The surface this nanobody covered on its target, a bacterial deazaflavin-dependent oxidoreductase of the nitroreductase family, was a patchwork of loops, short stretches of strand and helical turns. It offered nonpolar side chains, exposed backbone and some charged groups.

Target sequence: MTAKGAKSGEAITTPLVCGREGEDCIVVGSKGGAPTHPTWLGNIKANPEVEVEVPTDGGTEKFKARAHVVDDRAERDRLYAEMTKIWPPFADYQKRTDRLIPVVRLERHQ

Starting nanobody: QVQLVESGGALVQPGGSLRLSCAASGFLKSFQAVRWYRQAPGKEREWVAGMIIFDDPTSYEDSVKGRFTISRDDARNTVYLQMNSLKPEDTAVYYCNVYKYSDYWGQGTQVTVSS

Structure prediction before any mutation:
């Protein structure tokens, strides 16, 4: 994911584990269970228009997306559980911190 | 389509070592994660070890930490699981798995730890 820095305005690329739901990508702000949110969370709240690059068999696919922090707790919990199927340590990351790890939907523009 | 072939499963004595291999038909760098699972008789399949491809962080199930090491060889499109200090509790069919928006599974390789 490439997003503008909230303070600098410069493009910042962050590699993330990405789940898929329809045409959208799902990412989490786990930061390995650190007590504070990752910087990219503040960046996407300030500038929600992002570019997503995903690997393919012979290269990458790029697309534009709008980032939405999932505010509904039940939907957040459902999506976080799906992400834990991808990377089981995500369950432990939530246990390591008092913060609710955010789930972000990257809604593909088309 | 991704095909995965595990190898290296064997009968070993407690305290022994074994290296499992998983050959992938596609580029490892095109996946998000590679993972090892195991399934003991009468039990559900459990996660053992994993590696996130783009950043190389590894993680392990608590009972194997310090004994098992996941690694990869991108030139050979192969994932490894080095298993040291093997215990009878490690007896299972070991599965390789890669994730790229869906799961791709190998057929498994049998590891038996018995004296």
């Amino acid at each position: 994911m490439t997003a503008k820095g909230a303070k600098s305005g410069e493009a910042i690329t962050t590699p993330l584990v990405c789940g898929r739901e329809g045409e959208d990508c799902i990412v989490v702000g786990s930061k390995g269970g650190a007590p504070t949110h990752p910087t990219w969370l503040g960046n996407i709240k300030a500038n929600p228009e992002v570019e997503v690059e995903v690997p393919t068999d012979g290269g990458t696919e790029k697309f534009k997306a709008r980032a939405h922090v999932v505010d509904d707790r039940a939907e957040r919990d459902r999506l976080y559980a799906e992400m834990t199927k991808i990377w089981p340590p995500f369950a432990d990351y939530q246990k390591r911190t008092d913060r609710l790890i955010p789930v972000v939907r990257l809604e593909r523009h088309q | 389509q991704v095909q995965l072939v595990e190898s290296g499963g064997a009968l070993v004595q407690p305290g022994g070592s074994l290296r499992l291999s998983c050959a992938a038909s596609g580029f490892l760098k095109s996946f998000q994660a590679v993972r090892w699972y195991r399934q003991a008789p009468g039990k559900e399949r459990e996660w053992v070890a994993g590696m996130i491809i783009f950043d190389d962080p590894t993680s392990y199930e608590d009972s194997v930490k310090g004994r098992f090491t996941i690694s990869r060889d991108d030139a050979r499109n192969t994932v490894y699981l080095q298993m040291n200090s093997l215990k009878p509790e490690d007896t299972a069919v070991y599965y390789c798995n890669v994730y790229k928006y869906s799961d791709y599974w190998g057929q498994g390789t049998q590891v038996t730890v018995s004296s």

All the structures and binding outcomes here were computed, and none was measured. Numbering runs sequentially along each chain and follows no antibody scheme.

In the starting model, the binder's I52 and F54 lay against target V17, while its W47 and S59 covered the stretch from W87 to P89. Binder Q32 hydrogen-bonded to the backbone of target C18, and binder R35 to that of K85 and I86. CDR3 reached target I86, R20 and the segment around D57.

The first variant changed G to K at position 50 in CDR2, where the glycine only grazed target W87. The predicted effect on binding was an impairment. The variant could not be placed on the target with confidence, perhaps because a long, charged side chain had no room beside the tryptophan.

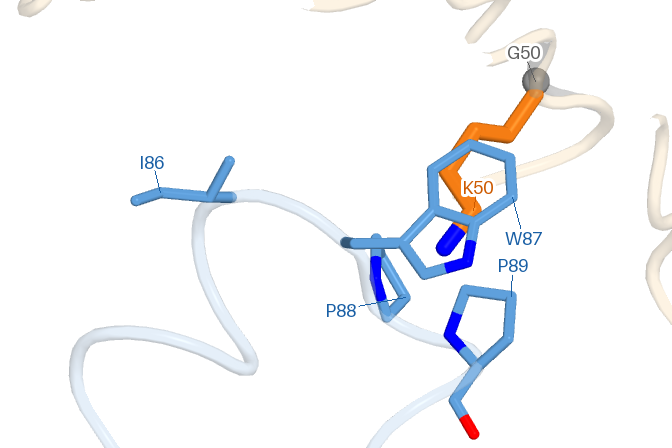
G to K at position 50 near target I86, W87, P88 and P89, with the variant laid onto the earlier pose, the old side chain gray, the new one orange and target residues blue. These views use one predicted model apiece and draw its polar contacts as dashes; the text goes by what most predictions agree on, which may be fewer bonds.

I to E at position 52 replaced a CDR2 side chain that rested on target V17 and W87. With this mutation, the modelled complex seemed more loosely bound. No reliable pose emerged, and I suspect the cost lay in burying a carboxylate against nonpolar neighbours.

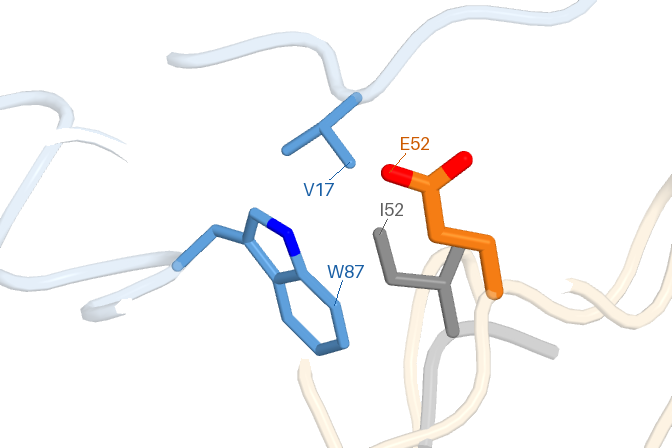
I to E at position 52, beside target V17 and W87.

In CDR1, F to Y at position 27 added a hydroxyl to a ring that just brushed target D57. Relative to the running best, still the starting design, this gave an equivalent predicted binder. The tyrosine made no lasting contact, suggesting a peripheral position. Binder Y101 picked up target C18, to no evident benefit.

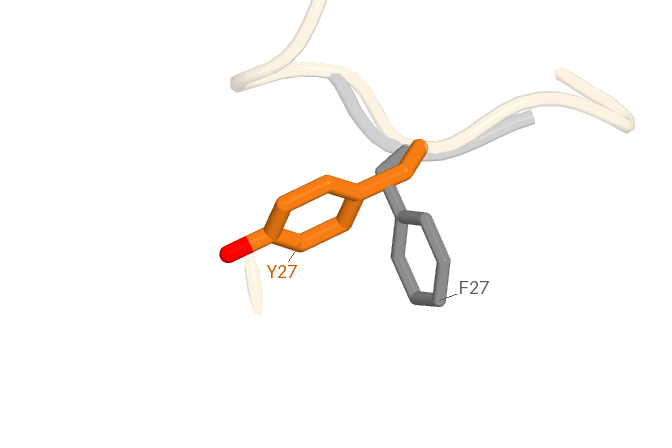
F to Y at position 27, with the old binder laid onto the new pose and no target residue close enough to draw.

I to L at position 52 moved the branch point of the side chain lying on target V17 and W87. The prediction was a probable wash. Leucine kept the same partners, and binder Y101 again reached target C18. Similar size and greasiness apparently sufficed, but isoleucine stayed.

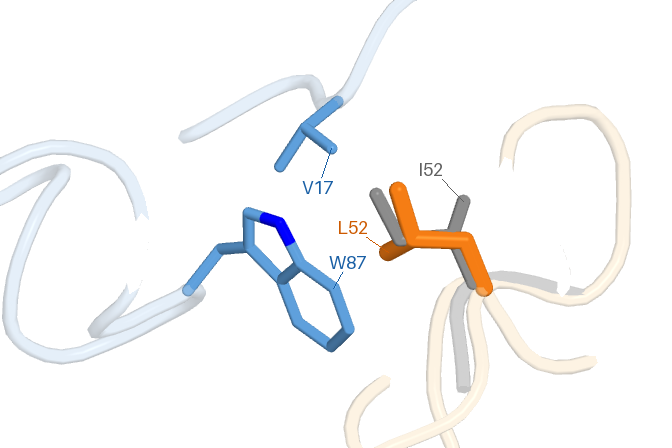
I to L at position 52, beside target V17 and W87.

I to A at position 52 cut that same contact with target V17 and W87 back to a methyl group. The complex was now expected to be less tightly bound, and its pose was uncertain. Taken with glutamate and leucine, alanine suggested that this site needed bulk as well as nonpolar character.

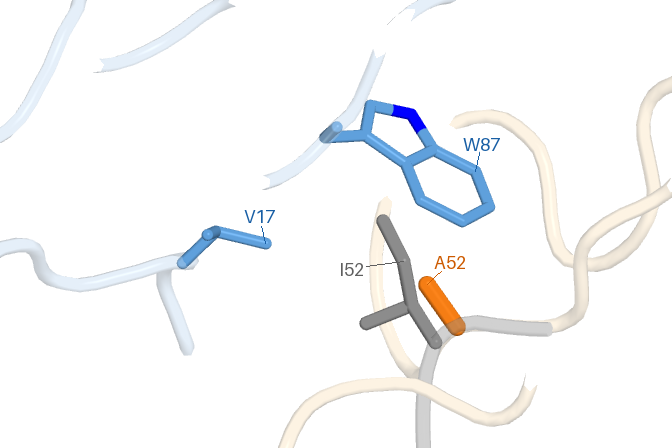
I to A at position 52, beside target V17 and W87.

S to F at position 59 enlarged a CDR2 residue that sat against target W87 and P89. Compared with the running best, the variant was predicted to be a poorer binder. It found no dependable pose. An aromatic ring can suit tryptophan and proline, but serine probably already filled the available space.

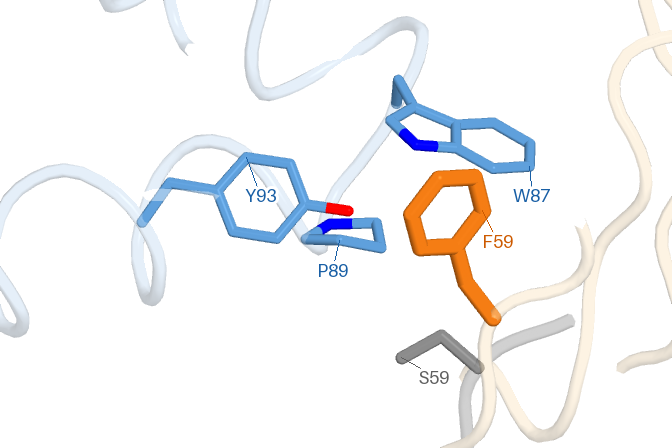
S to F at position 59, near target W87, P89 and Y93.

In CDR3, Y to R at position 101 replaced a ring that leaned on target R20 and V54. The calculation pointed to an improvement, and this variant became the running best. The arginine only skimmed target R20, P55 and T56, so its contacts did not explain the gain.

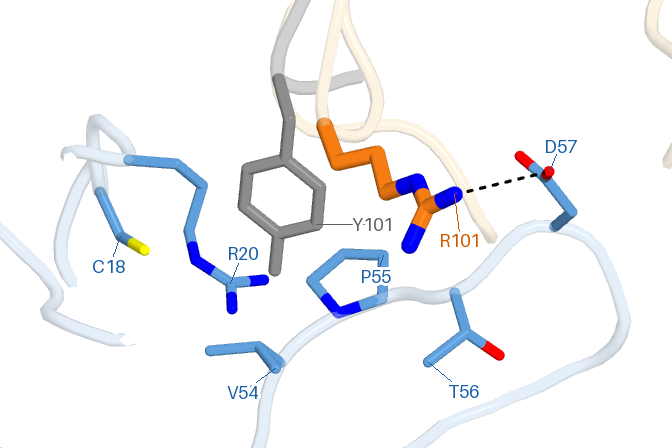
Y to R at position 101, among target C18, R20, V54, P55, T56 and D57.

Next door, K to R at position 100 altered a residue that by then lay along target P55 and T56 and hydrogen-bonded to the T56 backbone. With arginine, the modelled complex seemed more tightly bound, and the mutation was carried forward. R100 packed along P55, T56 and D57 and formed a salt bridge to D57, as the lysine had in the starting model. Binder R101 also settled against target R20. The broad guanidinium group may have made it easier to pair with the aspartate while lying along the loop.

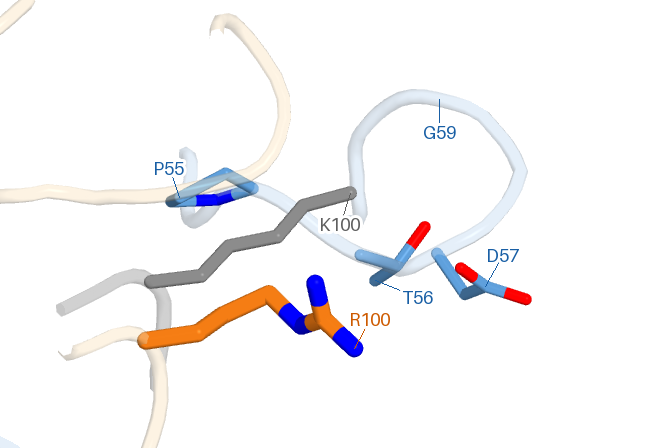
K to R at position 100, near target P55, T56, D57 and G59.

Y to W at position 99 enlarged the CDR3 ring resting on target I86. Against the running best, now carrying both arginines, predicted binding was about equal. Tryptophan kept I86 and extended to target C18 and G19, but the extra coverage seemed to add little, and tyrosine remained.

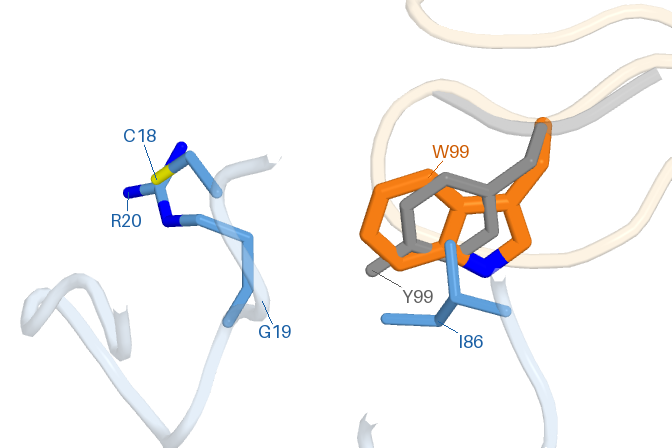
Y to W at position 99, near target C18, G19, R20 and I86.

I to L at position 52 came up again on this newer background, where isoleucine still touched target V17 and W87. The computed effect was once more negligible. Leucine made the same contacts, reinforcing the impression that either isomer fitted, and it was not adopted.

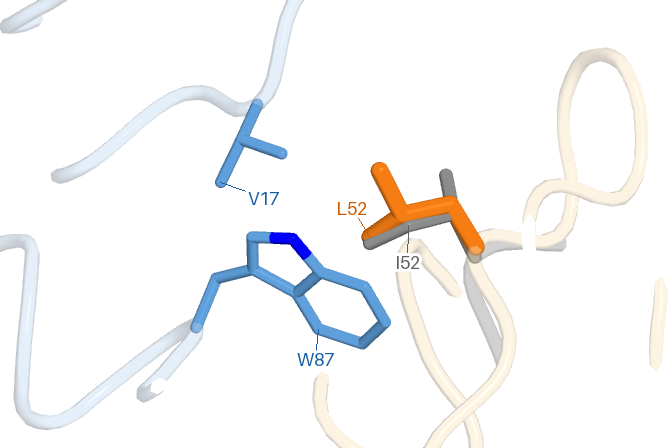
I to L at position 52 on the newer background, beside target V17 and W87.

R to P at position 101 removed an arginine that packed against target R20 despite their like charges. With proline, the complex was predicted to hold together more loosely. Proline still touched R20, and new hydrogen bonds joined binder Y99 to the target's C18 backbone and binder Y104 to target D57. Binder Q32, however, lost its packing against C18. Proline's constrained backbone may have reshaped CDR3 at the expense of its neighbours.

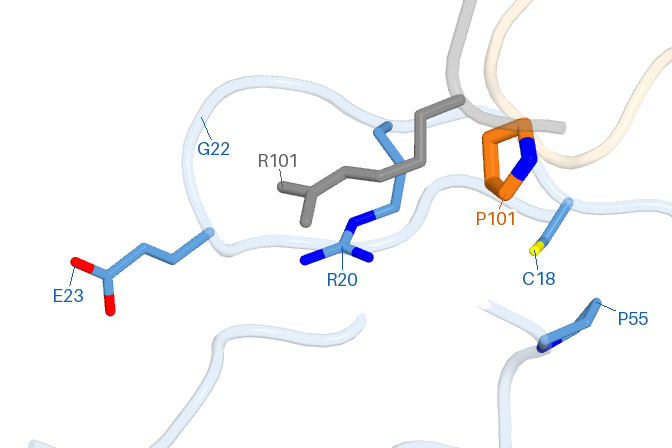
R to P at position 101, near target C18, R20, G22, E23 and P55.

R to D at position 101 reversed the charge lying against target R20. Relative to the running best, this made a comparable binder in the prediction, and arginine stayed. The aspartate made only glancing contact with R20. Since opposite charges fared alike, and tyrosine and proline fared less well, the position may simply have suited a strongly polar residue without a ring.

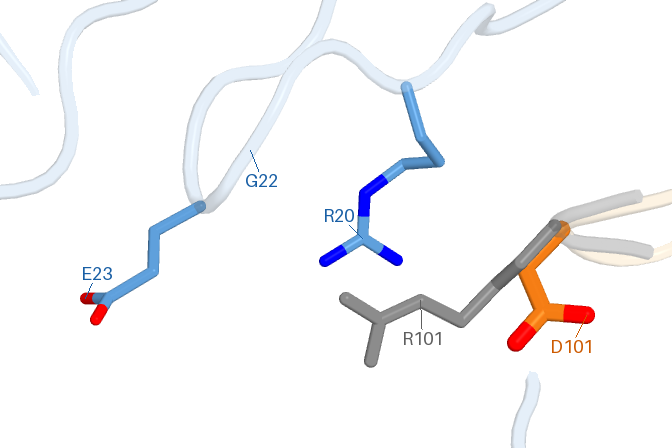
R to D at position 101, near target R20, G22 and E23.

Q to L at position 32 replaced a CDR1 amide that hydrogen-bonded to the backbone of target C18 and nestled against C18 and P55. The predicted result was a large impairment, with no trustworthy pose. Leucine cannot make that hydrogen bond, so it would probably have left a polar backbone group covered and without a partner.

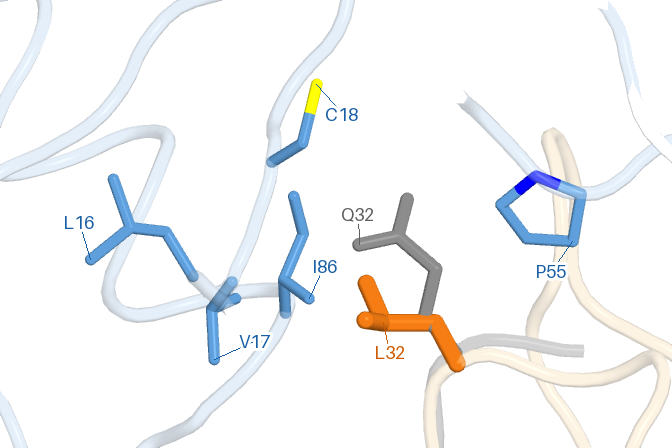
Q to L at position 32, near target L16, V17, C18, P55 and I86.

Y to R at position 99 exchanged the ring on target I86 for a charged chain. With this mutation, the modelled complex seemed far more loosely bound. Arginine still touched I86, but binder R100 lost its salt bridge to target D57. Hydrogen bonds from binder S102 and Y104 to D57, and from R100 to its backbone, evidently did not compensate. Given that tryptophan was tolerated, an aromatic ring here may have helped hold CDR3 in register.

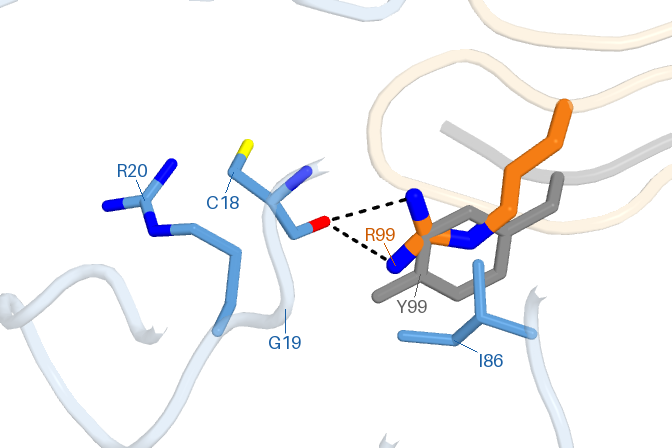
Y to R at position 99, near target C18, G19, R20 and I86.

A to V at position 33 enlarged a CDR1 residue that had no consistent contact with the target. Relative to the running best, the variant was a better predicted binder, and it took over. Valine lightly touched target V17, I86 and W87, plausibly filling a small gap in that nonpolar patch.

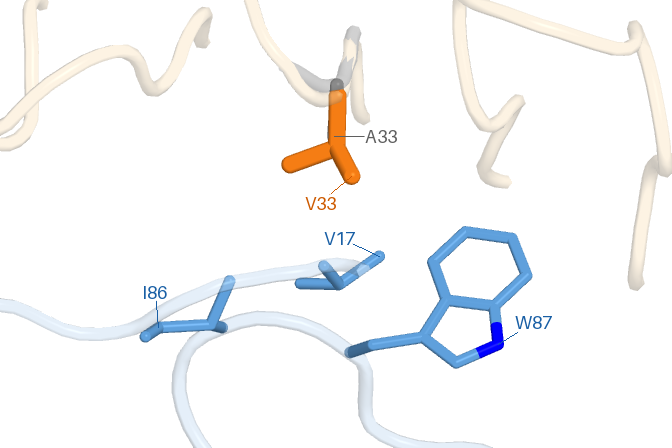
A to V at position 33, near target V17, I86 and W87.

P to T at position 57 of the binder changed a CDR2 residue that scarcely reached target W87. This was a probable improvement in computed binding, and it was kept. Threonine touched W87 just as lightly, so the contacts offered no explanation, although releasing the proline may have let the loop relax.

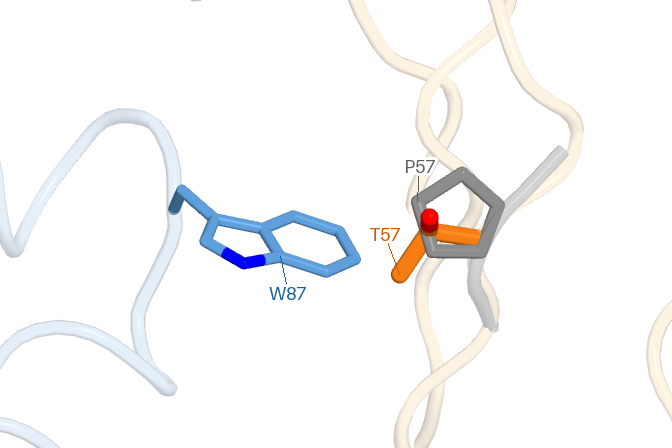
P to T at binder position 57, beside target W87.

That variant was the best overall, combining A to V at position 33, P to T at position 57, K to R at position 100 and Y to R at position 101. It was predicted to bind far better than the starting design, with a confidently modelled interface. In that model binder V33 packed against target V17 and W87. Binder R101 still lay against target R20, but also hydrogen-bonded to the G22 backbone and formed a salt bridge with E23.

Final nanobody: QVQLVESGGALVQPGGSLRLSCAASGFLKSFQVVRWYRQAPGKEREWVAGMIIFDDTTSYEDSVKGRFTISRDDARNTVYLQMNSLKPEDTAVYYCNVYRRSDYWGQGTQVTVSS

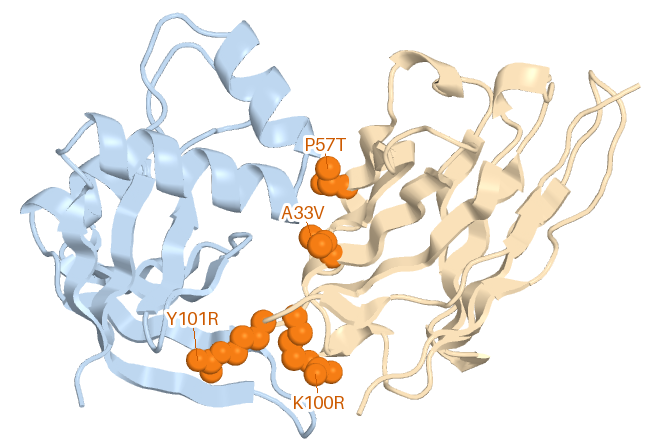
The whole final complex, with the target pale blue, the binder pale orange and the side chains that differ from the start shown as orange spheres.

Overall, the predictions favored a close nonpolar fit over target V17, I86 and W87, with isoleucine or leucine at binder position 52, valine at 33 and an aromatic ring at 99. Around that core they favored glutamine at 32 for the target's C18 backbone, arginine at 100 for target D57, arginine or aspartate at 101, and threonine over proline at 57. Binder R35, W47 and F54 also carried the interface but were never varied. They disfavored large side chains at 50 and 59, acid or a small residue at 52, leucine at 32, arginine at 99, and proline or tyrosine at 101.